# Editing a minibinder against YbeY

A phenylalanine on a β-strand of the target sat in the middle of the site, with a helix on one side and acidic loops on the other. The target was endoribonuclease YbeY from Leptolinea, and the binder an 85-residue miniprotein. None of these binders was made or assayed, so all structures and binding effects are predictions.

Target: MTLSCIRHIAKSSLSTTQTDGDVSIIFTNNTEIHNLNRDFRDVDAPTDVLSFPSDEVDPDSGVRYLGDIVISVEKAATQAKIAGKPLFDEISMLIVHGCLHLAGFDHSSDEQRDEMKKLQESILANLGIKNYSWPEEI

Starting binder: MSDRRIRIYPDDDDDEEVEIDFGPPFSEDDYARVAIDSGGDIYAEIRRDGVPVAFLFVTADADDLERSLARARRQIEKFVRALAQ

Structure prediction before any mutation:
Amino acid sequence: MTLSCIRHIAKSSLSTTQTDGDVSIIFTNNTEIHNLNRDFRDVDAPTDVLSFPSDEVDPDSGVRYLGDIVISVEKAATQAKIAGKPLFDEISMLIVHGCLHLAGFDHSSDEQRDEMKKLQESILANLGIKNYSWPEEI
Amino acid sequence: MSDRRIRIYPDDDDDEEVEIDFGPPFSEDDYARVAIDSGGDIYAEIRRDGVPVAFLFVTADADDLERSLARARRQIEKFVRALAQ
């Protein structure tokens, strides 16, 4: 996955939600994401993606910092293999999902889940990605 | 423990390679390297004991590079600290 692809996926997700601001995307392994999930979410298990929203605003420019997205490439690779799809498509889906969380979307209710799922599908379709699974992250 | 120098492998011909030395206590086999792509985005590879453990990408504003680098440094330090635990 190239840097230009990561930028394009993140910007497309934020643009579609009319959200402006900076994000960080961290690609790591099962061990490190497991430690983060345990230490910050009290969940003692690896996951595919974690989102850490932020309220920071740069005082000089006024640019928002929306937060961090952490992705386990190992978990994504396993899920992509099981689903019979490219790792690129799985990682792209996880980036979109994380960006939507940072933009203020949630899936706590069935209605919120359906809305977020439709939006995620629309963004991925515009990126040319059609066969994705819903992330393991609730 | 780990070297704070991050090495990043740009995958676009237009990308420039940037190296930030976080200084000691990193070992000789550990480092972190930061680069800026042609779009002004910042990326970093984080190693622990010579093994890549994370790759960080930060969306940034090409028109305000100093602010963008300061933000990226803050996020890299945050995740280096978090991953070191």

Each variant was compared with the parent sequence, the best design up to that point. Edits came in pairs, so their separate effects can only be inferred. Edited positions are always the binder's.

## The paired strands and their flanks

The first variant changed D to G at position 37, which lay against target L3, and T to K at position 59, which hydrogen-bonded to the backbone of target V23. Computed binding went down sharply. No reliable pose emerged, leaving the cause uncertain, though glycine may have loosened its strand.

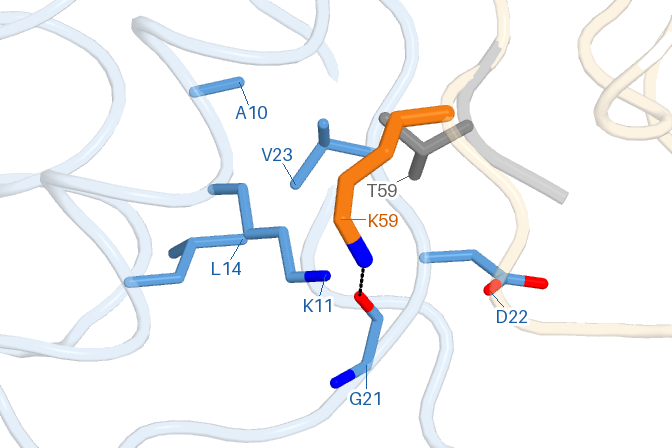
T to K at position 59 near target K11, D22 and V23, with the old side chain gray, the new one orange and target residues blue. The close-ups each come from a single predicted structure, whose polar contacts are dashed; the text goes by what most predictions agree on, which may be fewer bonds.

Next came V to S at position 53, whose backbone bonded to target T28, and F to V at position 79, a helix residue resting on target I26, D68 and V70. Predicted binding was reduced, again without a trustworthy pose. Both edits removed nonpolar surface, which may have mattered.

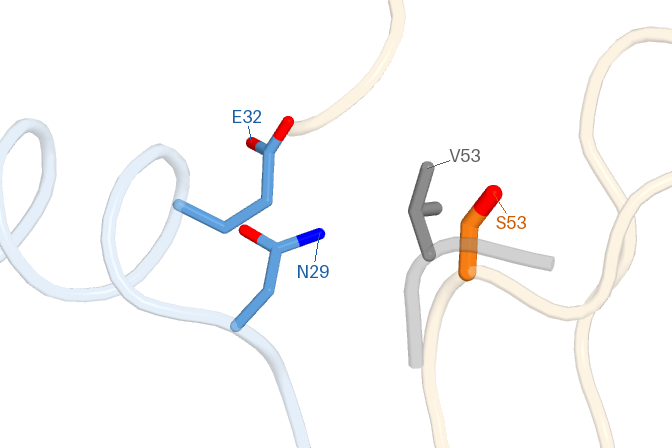
V to S at position 53 near target N29 and E32, with the variant overlaid on the earlier pose.

Two loop edits followed: R to P at position 7, which had no stable contact, and G to D at position 39, which grazed target R7. Computed binding went up, and this variant became the parent sequence. Binder P7 made a backbone hydrogen bond with target M1 and touched V73, while binder D39 formed a salt bridge with target R7. Binder I6 and I8 also settled on target F27. Proline plausibly stiffened its loop, and aspartate complemented the arginine's charge.

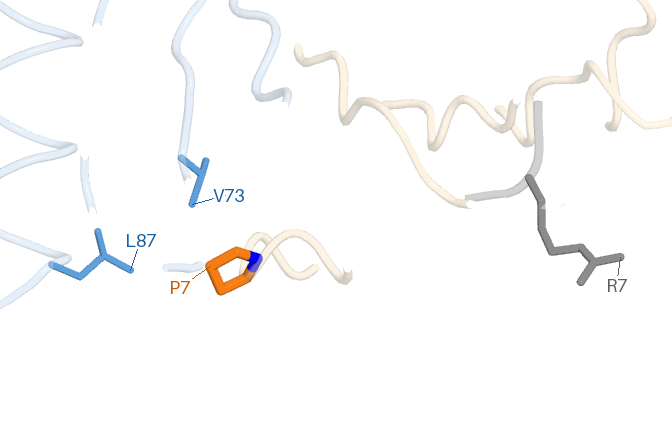
R to P at position 7 near target V73 and L87, with the old binder overlaid on the new pose.

Another variant combined D to L at position 15, a loop site without lasting contacts, with F to M at position 79, then on target I26. Predicted binding was greatly reduced. Binder L15 found no partner, and M79 still reached I26. The contacts explain little, though flexible methionine may have packed less firmly than a ring.

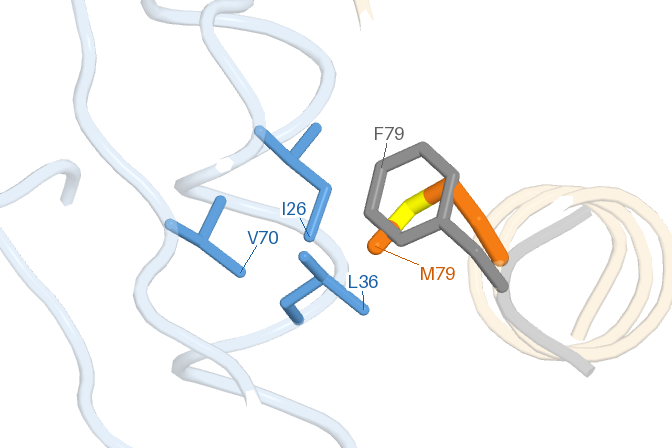
F to M at position 79 beside target I26, L36 and V70.

Neither I to V at position 36 nor V to Q at position 51 replaced a residue in steady contact with the target. Predicted binding was essentially unchanged, and the parent sequence stayed. The new side chains made no lasting contacts either.

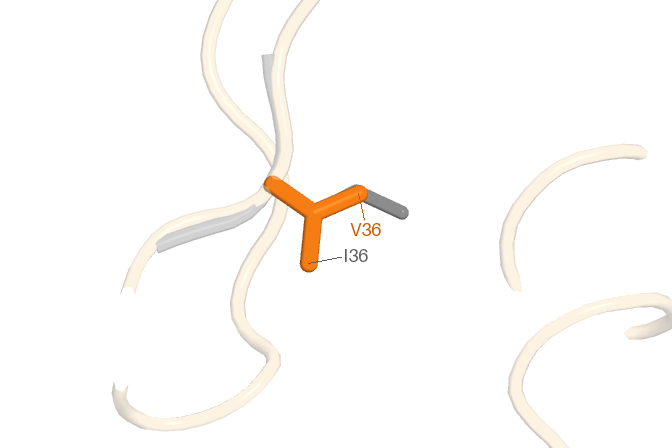
I to V at position 36, with no target residue close enough to draw.

## The patch around target L3 and F27

P to L at position 10, which brushed target L3, was paired with F to H at position 55, which covered target L3 and F27 and bonded to the F27 backbone. Computed binding went down. Binder H55 kept the backbone bond but lost the packing, and L10 had no stable contact. Histidine was probably too polar for this greasy patch.

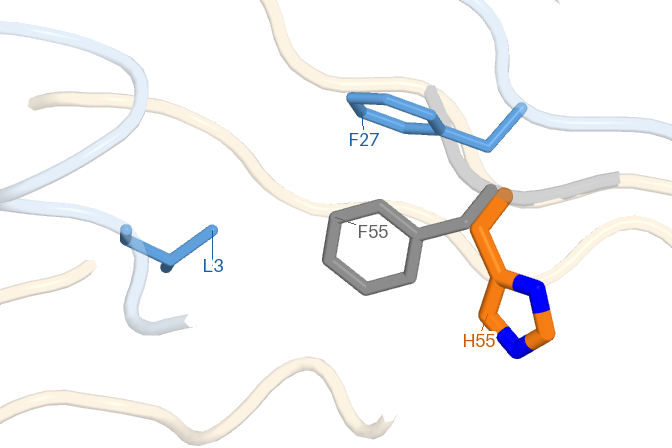
F to H at position 55 beside target L3 and F27.

The same phenylalanine was changed again, F to I at position 55, along with F to M at position 79, on target I26. The pair reduced predicted binding. Binder I55 held target F27 but not L3, and M79 stayed on I26. Like histidine, isoleucine seemed unable to span the patch, although the methionine could share the blame.

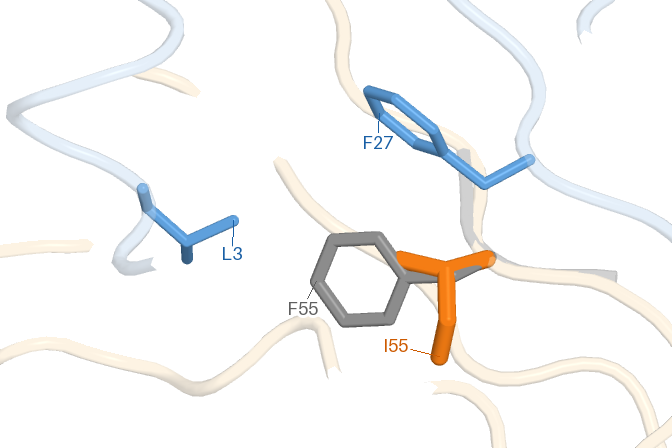
F to I at position 55 beside target L3 and F27.

I to L at position 8, which touched target M1, I6 and F27, came with A to K at position 82, which touched target F40. Computed binding held about level, so neither was kept. Binder L8 only grazed M1, and its loop lost backbone bonds to the target's N-terminus, but K82 lay along target L36, F40 and F52. Losses and gains may have cancelled.

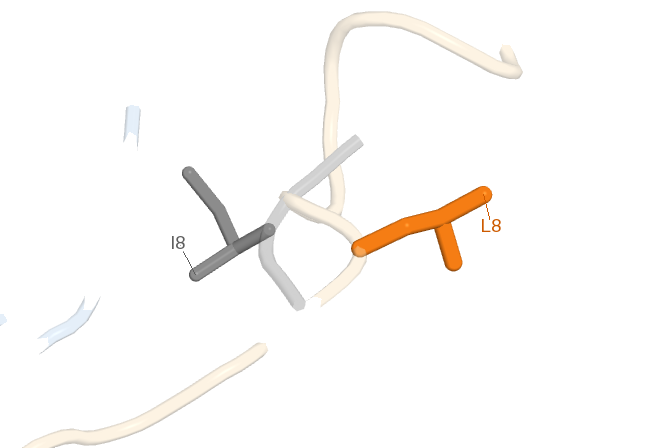
I to L at position 8, with the old binder overlaid on the new pose and no target residue in range.

The following variant made L to T at position 56, which rested on target I26, and D to S at position 61, which had no regular partner. Predicted binding barely moved, and the parent sequence was retained. Binder T56 now faced target L3 and F27 and bonded to the I25 backbone, suggesting a shifted strand pairing. S61 stayed free, and binder Q75 lost its hydrogen bond to target Y65.

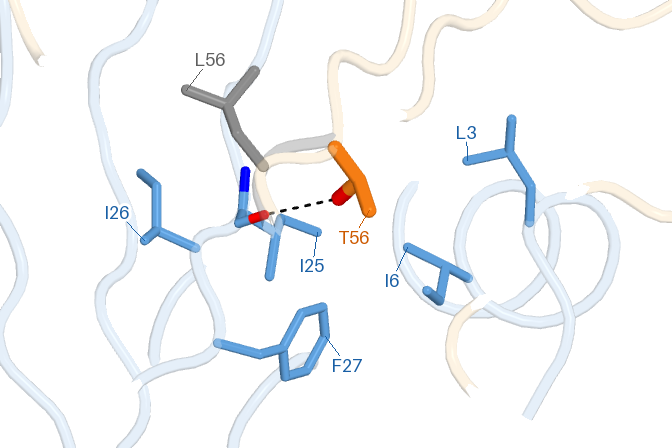
L to T at position 56 among target L3, I6, I25, I26 and F27.

## The target's N-terminal helix and nearby contacts

P to K at position 7, which engaged target M1 and V73, accompanied D to Y at position 37, by then salt-bridged to target R7. Computed binding went down steeply. Binder K7 made no stable contact, Y37 touched target L3 without replacing the bridge, and binder F55 lost its packing on L3 and F27. A looser loop and a missing charge could both have contributed.

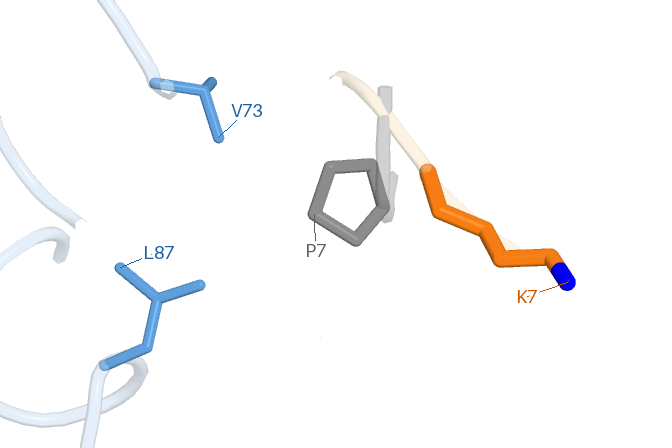
P to K at position 7 near target V73 and L87.

Two conservative edits were Y to F at position 43, against target L3, and V to I at position 58, against target S24. Predicted binding was reduced. Both new residues kept those partners, but binder F55 slipped off L3, perhaps reflecting a small packing disturbance.

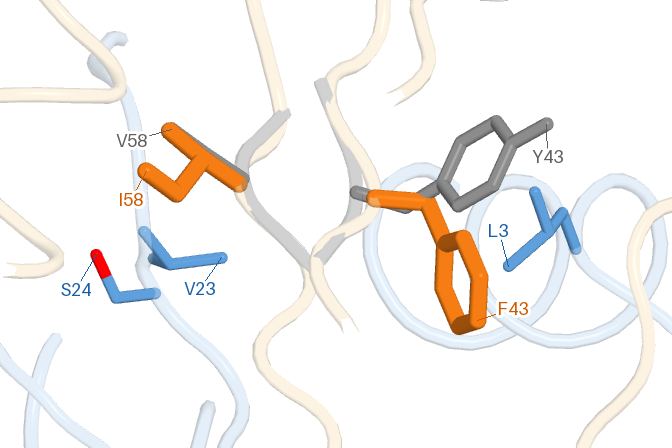
V to I at position 58 and Y to F at position 43, with target L3, V23 and S24.

P to R at position 7 replaced the proline on target M1 and V73, while L to A at position 83 shortened a side chain touching target E32 and L36. There was a large drop in computed binding. Neither new residue held the target, and binder I6 left target F27. As with lysine, losing proline may have relaxed the loop, and alanine was probably too short to reach.

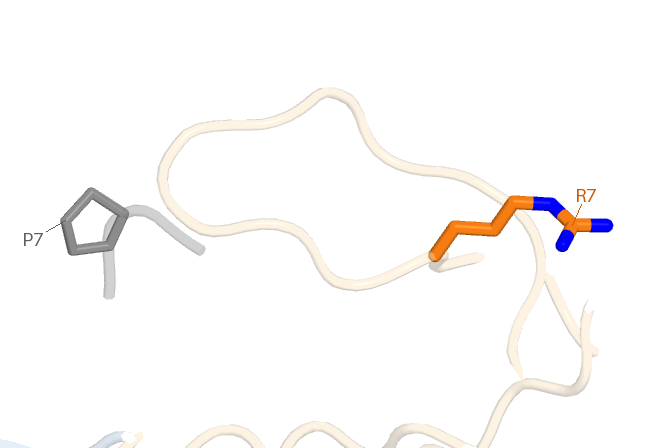
P to R at position 7, with the old binder overlaid on the new pose and no target residue in range.

D to W at position 37 and R to Y at position 48 replaced residues salt-bridged to target R7 and E32, respectively. Predicted binding was strongly reduced. Binder W37 leaned on target L3, and Y48 had no steady partner. Aromatic bulk apparently could not make up for the lost charge pairs.

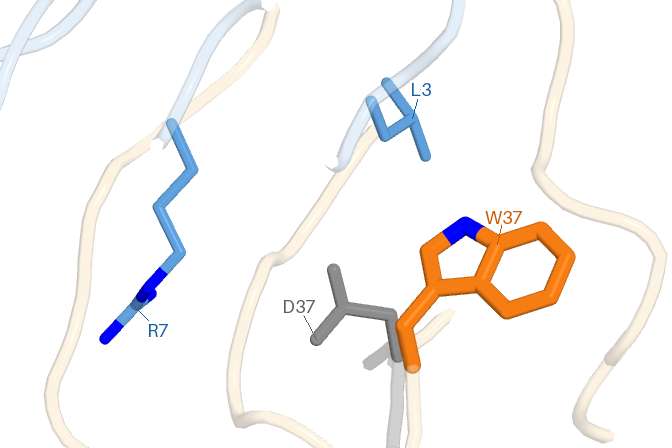
D to W at position 37 beside target L3 and R7.

## The acidic loops and the strand edge

D to L at position 61 and R to Y at position 74 both altered residues lacking stable contacts in the parent sequence. Computed binding stayed about the same, and the edits were dropped. Binder L61 merely skimmed target D22 and V63, and Y74 found no partner, so little new surface seemed to be buried.

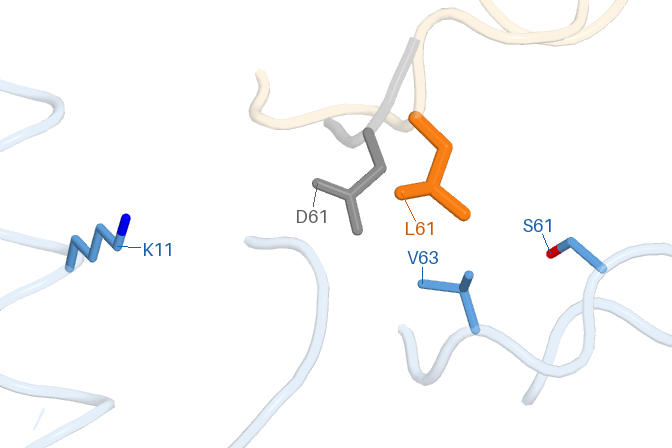
D to L at position 61 near target K11, S61 and V63.

A to Q at position 54, lightly touching target I26, F27 and T28, was joined by A to R at position 70, which had no steady contact. Predicted binding was improved, giving a new parent sequence with a shifted pose. Binder R70 formed a salt bridge with target D58, a good charge match for that acidic loop. Binder Q54 took over the backbone bond to target F27, while F55 moved onto target I26 and L56 onto target L3 and I6. The strand had apparently slid by one residue.

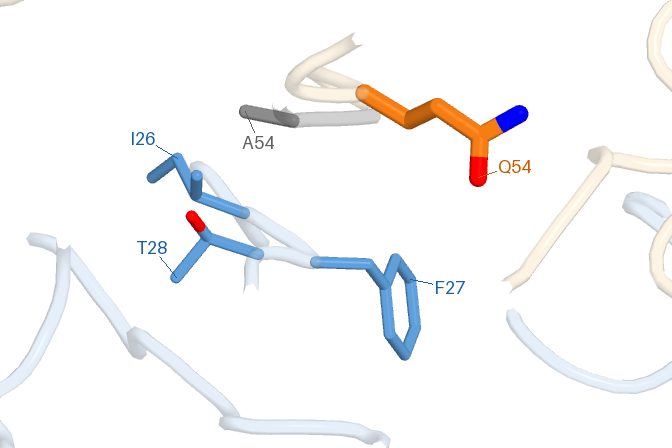
A to Q at position 54 beside target I26, F27 and T28.

V to Q at position 51, which grazed target N29, was combined with V to L at position 58, which now touched target K11 and bonded to the V23 backbone. Computed binding went up, and both edits were kept. Binder L58 preserved that bond and packed against target R7 and I25, whereas Q51 still only grazed N29. The pose shifted again, bringing the backbones of binder V18 and I20 to target L3 and M1. Leucine is the likelier contributor, since Q51 had appeared in a neutral variant. Its shape may have suited the spot better than the β-branched isoleucine tried earlier, though that was in another pose.

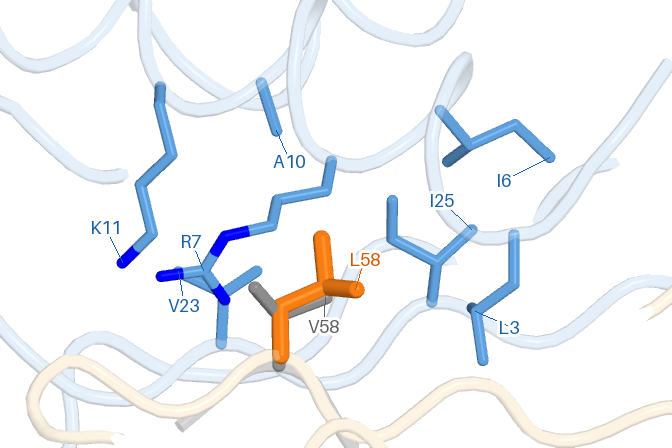
V to L at position 58 among target I6, R7, A10, K11, V23 and I25.

## What the target wants

That last variant was the best overall, with a confidently modelled interface and predicted binding greatly improved over the start. It carried P7, D39, Q51, Q54, L58 and R70.

Final binder: MSDRRIPIYPDDDDDEEVEIDFGPPFSEDDYARVAIDSDGDIYAEIRRDGQPVQFLFLTADADDLERSLRRARRQIEKFVRALAQ

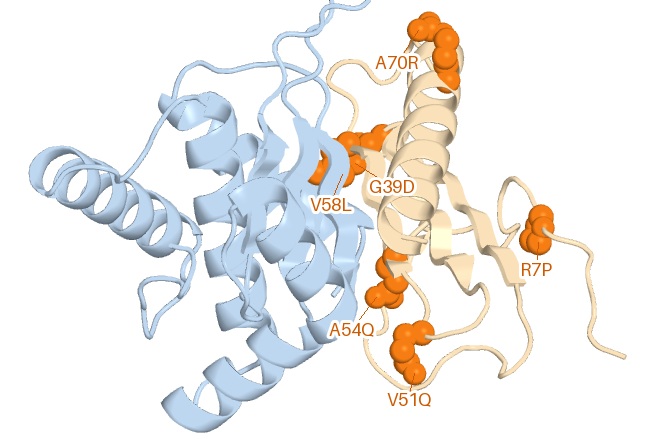
The final complex, with the target pale blue, the binder pale orange and side chains differing from the start as orange spheres.

The predictions favored a binder strand paired with target V23, I25 and F27, ultimately through positions 58, 56 and 54. Nonpolar side chains suited the surrounding surface: binder L56, L58, I20 and F22 covered the patch formed by target M1, L3, I6, I25 and F27, while binder F55 and F79 lay on target I26.

Around this core, they favored complementary charge. Aspartates at binder positions 39 and 41 met target R7. Binder R67, R70, R71, R74 and K78 faced target D22, E56, D58 and D68, and Q75 hydrogen-bonded to target Y65 and D68.

The predictions argued against replacing binder D37, F55 or F79, putting a basic residue in place of P7, or stripping the side chain from L83, although each was only tested alongside another edit. Adding hydrophobic residues where they barely reached the target, as at positions 15 and 61, brought no computed benefit.